Mutating a nanobody against a CYTH domain-containing protein

The target is a CYTH domain-containing protein from the Bacteroidota/Chlorobiota group: MAQNLELKVRVNSHESFKKILKAISAEYKGVLLQKDTYYNYKKGLLKLRSVNGGFEFIKYLRDESADKRWSNYELIKITSQNAEEFLNDVFTVEAVVEKSRELYLYKNTRIHLDTVKSLGNFIELETVVDEKGQSDAEERYWEIFDLLNLSAYDEIKSSYRNLILKK

The starting nanobody, numbered sequentially along its chain, is: QVQLVETGGGSVQAGDSLTLSCAASERISNFFRMGWYRQVPGKEREPVAALIIKVDVTNYADSVEGRFTISRDNAKNTMYLRMSSLKPEDTAVYYCAALRRRRPSERYFYWGQGTQVTVSS

Structure prediction before any mutation:
């Protein structure tokens, strides 16, 4: 059974990491400006995602198997530019996660350089396990982990939403 | 077992230069990465400079960029940290570290015992 390899660490800044990524010729994929507004919703997770001028209204039904994945979700796209104002008036806002994400690819591992409003700077890795198998994915994951010296930083197990709520 | 021995620490004045050495018990080319870390009492150890040997890339913490230079002498199995324009906030115990990788999941870190650098204003 294949399983993606994921990591989140808190860092002080992205600059030294950008130098490494440039030196190893990691592919720059651009910047994602994303705002997730989470609403009070008893049946699971309800959010409005604003990303690069578009809106998605997303509902996740809670999977009660121990703080894991949100596996069942429905989304609708909203084209009206007043979506945020409208939904914030209808629902109670529980948390807002606003971030700037720079995406790099290195040997099919995604490297996210995140700046999250009120939380600071983070790096996320995601290595997809494909047809080459788990051992190949581990090789790719640990290579970039070591290139970026990520063992020197504190691993964060919580979502950005949860970090905001604990403030 | 890999051994790393730091030398060159000491007390200096702000603005001075100091060069740290890290002698390794084997060839530097055997490591994936070598580098320098520092620790102020009561704080976490932080990275200062790294030499990623596999790709021959050097990297520096923002706070030391332009002032510190990492280098190596392969014949002597020695890595150096040349520190110039030293500031009181550079005061710390400096550690040499090396990472060896046999396989992706078989990673071994080695640390020196540390050398004190004290910068007076």

All structures and binding effects described here are computer predictions, not measurements.

Round 1 makes the mutation Leu99→Asn in the binder's CDR3, where the leucine rests against Asp146 on a target helix. The modelled interface deteriorates sharply. The binder can no longer be placed reliably, so there are no new contacts to read. Asparagine is close to leucine in size but polar, which suggests that this position needs nonpolar bulk even though its partner is charged.

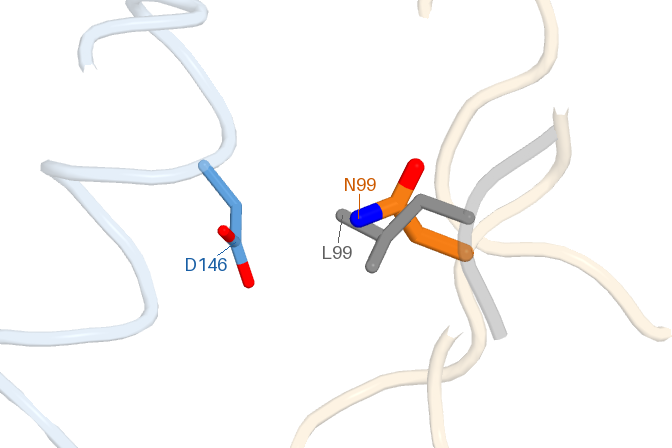
Leu99→Asn beside target Asp146, with the old side chain in gray, the new one in orange and target residues in blue. These views use one predicted model apiece and draw its polar contacts as dashes; a bond that most other predictions lack is treated as absent in the text.

Round 2 tries Ser105→Asn, also in CDR3, at a serine with no consistent target contact. The mutation is predicted to be neutral. The asparagine just reaches the target's Glu138 and Trp142, probably too lightly to matter, and the starting design remains the baseline.

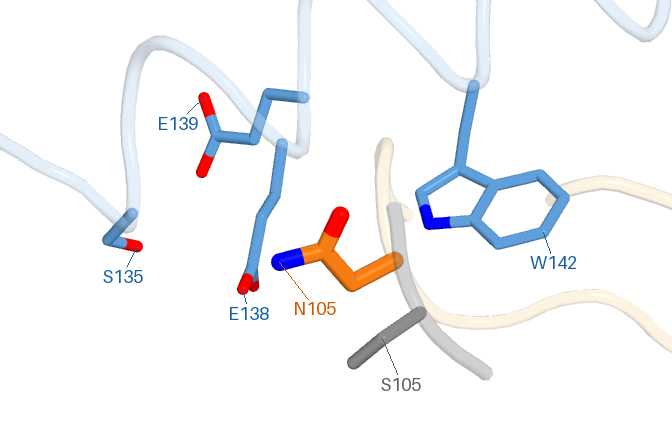
Ser105→Asn with target Ser135, Glu138, Glu139 and Trp142.

In round 3, Asn30→Asp adds a negative charge at a CDR1 residue that does not engage the target. Predicted binding is essentially unchanged. The aspartate finds no partner either, so the charge presumably sits too far away to count, and it is not kept.

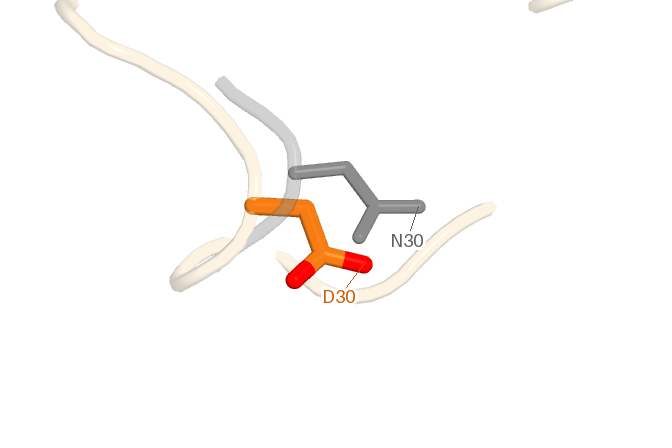
Asn30→Asp, with no target residue close enough to be drawn.

Round 4 moves to CDR2 with Asn59→Pro. This asparagine lies against Ser16 and Ile20, on a helix near the target's N-terminus. The modelled interface holds level. Proline keeps the Ile20 contact and gives up Ser16, while the binder's Ile52 and Val55 settle against target Leu147. These gains and losses may cancel, and the baseline stands.

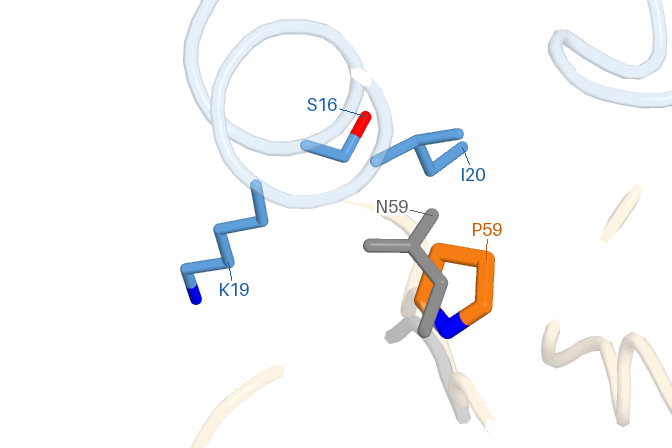
Asn59→Pro with target Ser16, Lys19 and Ile20.

Round 5 tests Phe32→Ile in CDR1, whose aromatic ring lies over the target's Asp146 and Leu147. This variant is a much poorer predicted binder, and the model finds no dependable way to dock it. Hydrophobicity alone is evidently not enough here. A shorter side chain, branched near the backbone, probably cannot cover the same surface as the ring.

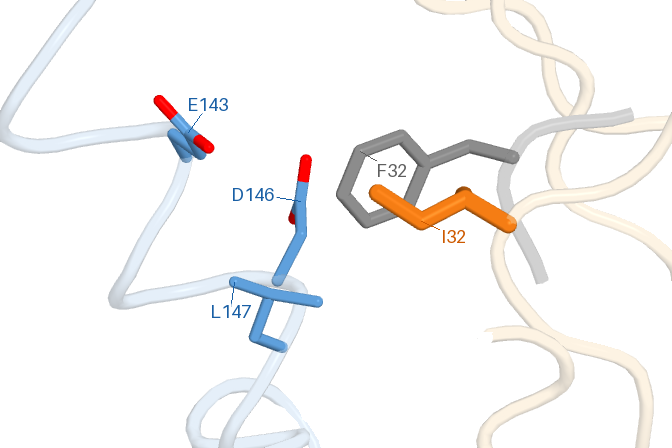
Phe32→Ile with target Glu143, Asp146 and Leu147.

Next door, round 6 makes Arg33→Tyr. The arginine hydrogen-bonds to the backbone of target Asp146, and both contacts and hydrogen-bonds to Asn149 in a nearby target loop. The mutation is predicted to be deleterious. Tyrosine keeps the Asn149 interactions but not the backbone bond. Elsewhere, binder Tyr37 gains contact with target Ala152, and binder Arg101 leaves target Glu143. A large, rigid ring may be awkward to accommodate here, and it is discarded.

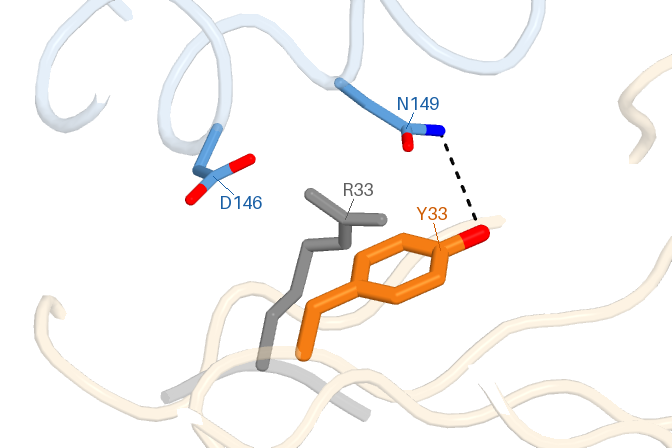
Arg33→Tyr with target Asp146 and Asn149.

Round 7 returns to the binder leucine that rests on target Asp146, with Leu99→Thr. Predicted binding falls steeply, and no trustworthy arrangement of the complex emerges. Threonine is shorter and more polar than leucine, so the result again points to a need for nonpolar bulk.

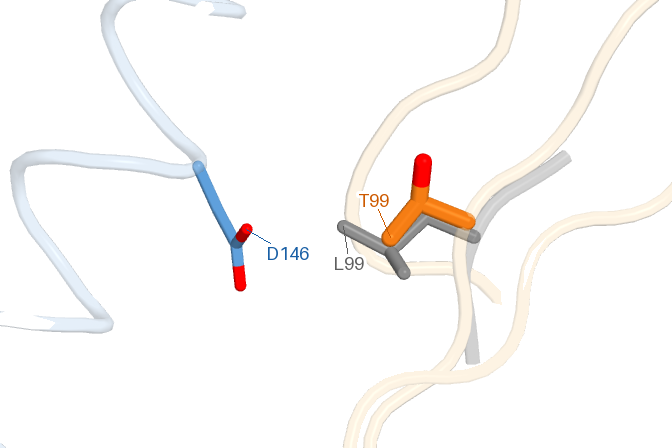
Leu99→Thr beside target Asp146.

Round 8 makes Val55→Ile in CDR2, where the valine grazes the target's Ile24 and Leu147. The modelled interface improves, and this design becomes the baseline. Isoleucine touches the same residues, still lightly, while binder Arg101 loses its close packing with target Asp146. The contacts do not explain the gain, though an extra carbon plausibly suits such a hydrophobic patch.

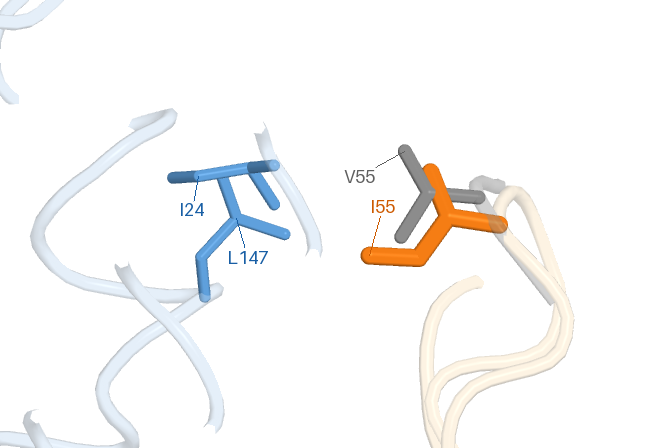
Val55→Ile with target Ile24 and Leu147.

With Ile55 in place, round 9 tries Phe109→Val at a CDR3 residue that only brushes target Ser151. The variant is neither a better nor a poorer predicted binder. Valine loses that touch, and CDR2 adjusts: Ile55 closes on target Ile24, Asn59 hydrogen-bonds to target Ser16, and Val57 leaves target Ala23. The ring seems to contribute little, but the baseline retains it.

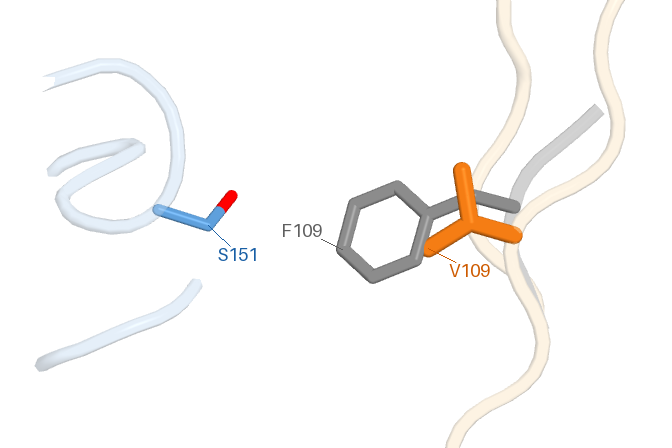
Phe109→Val beside target Ser151.

Round 10 introduces Asn59→Met, replacing the binder's polar contact with target Ser16 and Ile20 by a long, flexible, nonpolar one. The predicted effect is neutral, so the mutation is dropped. Methionine reaches Ser16, Phe17, Ile20 and Asn149, while binder Ile55 tightens against target Ile24 and Leu147 and binder Arg33 hydrogen-bonds to target Ser151. However, the binder's Ile52 and Val57 lose their contacts with target Ile20 and Ala23, and its Glu65 loses a salt bridge to target Lys19. The methionine seems to gain ground at its neighbours' expense.

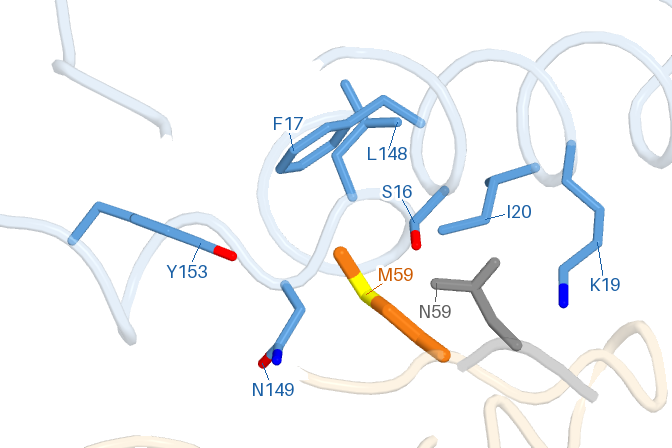
Asn59→Met with target residues including Ser16, Phe17, Ile20 and Asn149.

Round 11 makes Arg33→Thr, removing the binder side chain that hydrogen-bonds to target Asn149 and the Asp146 backbone. The result is a better predicted binder, and Thr33 joins Ile55 in the baseline. Threonine only skims those target residues, but binder Ile55 now sits firmly against Ile24 and Leu147. Binder Tyr37 gains target Ala152, while the binder's Ile52, Val57 and Arg101 lose Ile20, Ala23 and Glu143, respectively. Tyrosine also gave up the backbone bond, so that loss cannot explain the opposite outcomes. Size is a likelier reason: a small residue may let the surrounding surfaces fit together better.

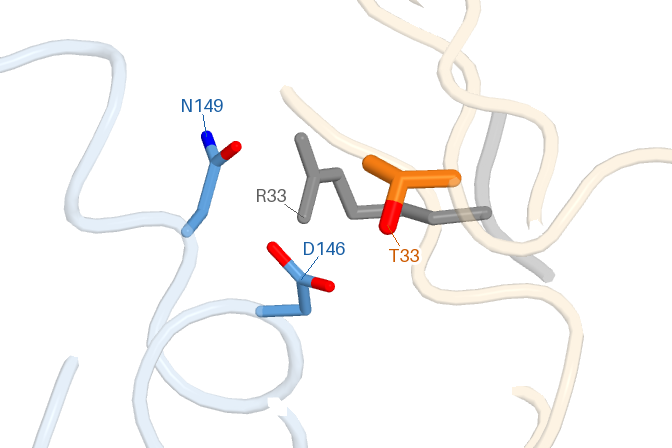
Arg33→Thr with target Asp146 and Asn149.

In round 12, Ala50→Gly removes a CDR2 methyl group that lightly touches target Asn149. This is predicted to be strongly deleterious, and the alanine stays. Glycine makes no lasting contact, and binder Ile55 comes away from target Ile24 and Leu147 as binder Ile52 moves onto Ile20 and Leu147. The lost touch seems too small to account for the result. Glycine may instead loosen the backbone or leave a cavity that lets CDR2 shift.

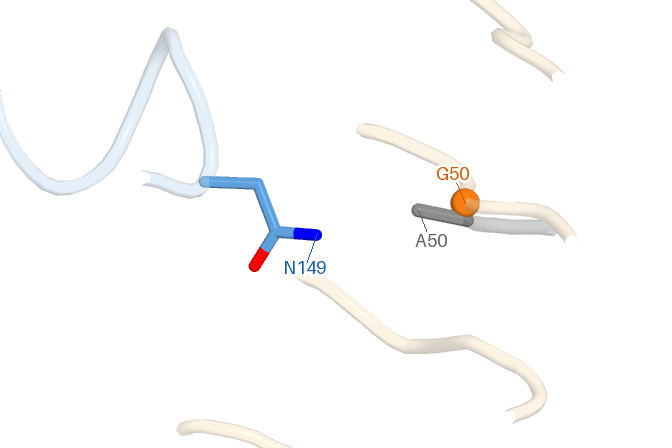
Ala50→Gly beside target Asn149.

Round 13 tries Phe32→Lys, putting a positive charge in place of the binder ring that covers target Asp146 and Leu147. The modelled interface deteriorates, and the baseline is unchanged. Lysine touches Asp146 without forming a salt bridge, and loses Leu147. The binder's Leu99 and Arg107 also lose Asp146, including the arginine's salt bridge. New contacts from binder Ile52 to target Leu147 and binder Arg101 to target Trp142 apparently do not compensate. Taken with the isoleucine result, this suggests that the ring helps organize the binder around Asp146.

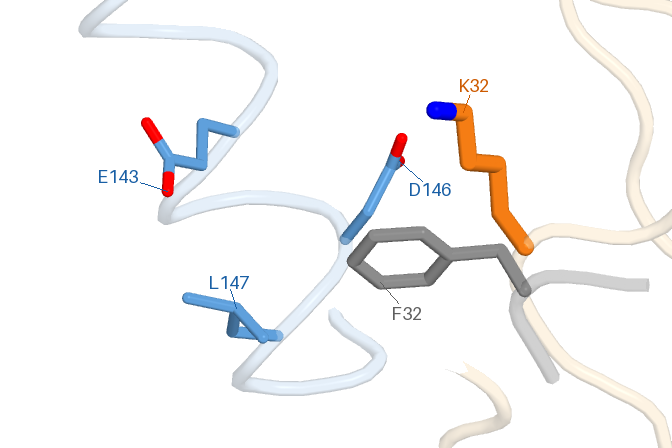
Phe32→Lys with target Glu143, Asp146 and Leu147.

Round 14 makes Asn59→Ile. In the current baseline, this binder asparagine has only glancing contact with target Ser16 and Ile20. The mutation is predicted to be beneficial and is carried forward with Thr33 and Ile55. Isoleucine nestles against both residues, binder Ile52 gains target Leu147 and Asn149, and binder Val57 gains target Lys19. Since proline and methionine were neutral, being nonpolar is probably not the whole explanation. Isoleucine's compact, branched shape may fit best, although the others were tested on earlier baselines.

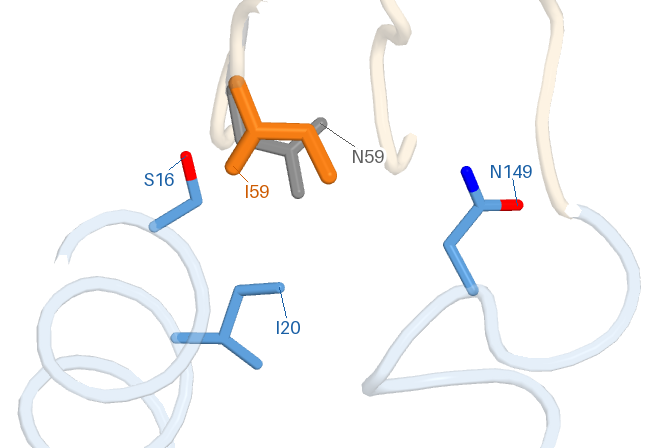
Asn59→Ile with target Ser16, Ile20 and Asn149.

Round 15 repeats Ser105→Asn on the updated baseline, where the binder serine still has no regular partner. The modelled interface is about as good as before, and serine stays. This time asparagine lies against target Glu138 and hydrogen-bonds to the backbone of Glu139. A hydrogen bond at the rim of an interface may bring little net gain, because it largely replaces one made with water.

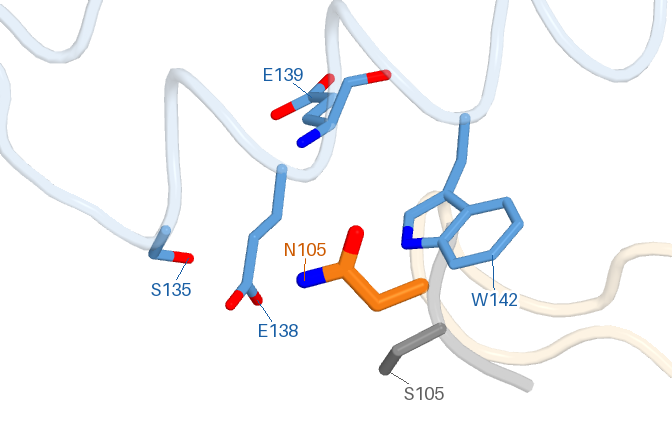
Ser105→Asn on the updated baseline, with target Ser135, Glu138, Glu139 and Trp142.

Round 16 retests Leu99→Asn, with the binder leucine still resting on target Asp146. The variant is a far poorer predicted binder and is not kept. Here the asparagine does hydrogen-bond to Asp146, but that bond apparently cannot replace the leucine's nonpolar packing, in keeping with both earlier polar substitutions.

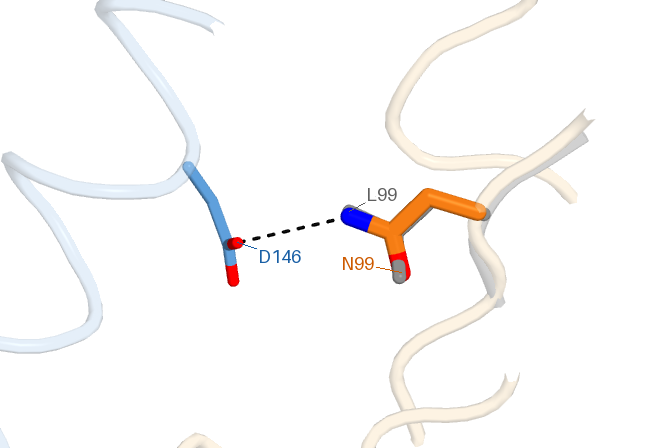
Leu99→Asn on the updated baseline, beside target Asp146.

The best design overall comes from round 14 and carries Arg33→Thr, Val55→Ile and Asn59→Ile. It is a far better predicted binder than the starting nanobody, and its interface is modelled with confidence.

Its sequence is: QVQLVETGGGSVQAGDSLTLSCAASERISNFFTMGWYRQVPGKEREPVAALIIKIDVTIYADSVEGRFTISRDNAKNTMYLRMSSLKPEDTAVYYCAALRRRRPSERYFYWGQGTQVTVSS

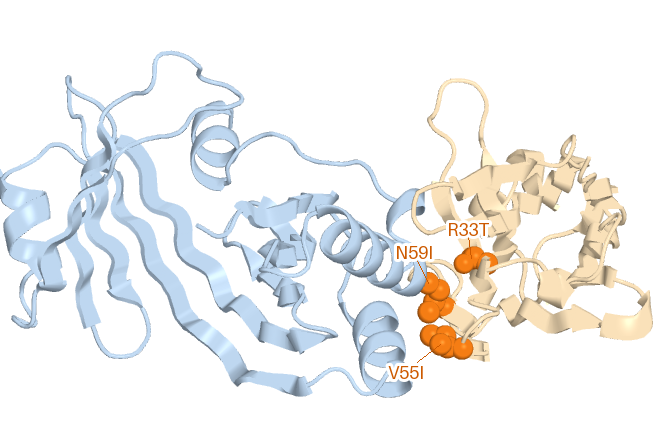
The whole final complex, with the target in pale blue, the binder in pale orange and the mutated side chains as orange spheres.

On this target, the predictions favor a binder that surrounds Asp146 with both nonpolar and charged side chains. Binder position 32 does best with its phenylalanine ring across Asp146 and Leu147, and position 99 with its leucine. The binder's Arg101 and Arg107 form salt bridges to Asp146, and Arg107 also lies against target Trp142 and Phe145, though neither arginine was tested by mutation.

Along the target surface formed by Ser16, Ile20, Ile24 and Leu147, the predictions favor branched hydrophobic residues, with isoleucine at binder positions 55 and 59. Near target Asn149 they favor small side chains, namely threonine at binder position 33 and alanine at 50. The mutations tried at binder positions 30, 105 and 109 make little predicted difference.

The changes to avoid, on this computed evidence, are small polar residues at binder position 99, isoleucine or lysine at 32, tyrosine at 33 and glycine at 50. Here, good shape and nonpolar fit appear to count for more than an added hydrogen bond.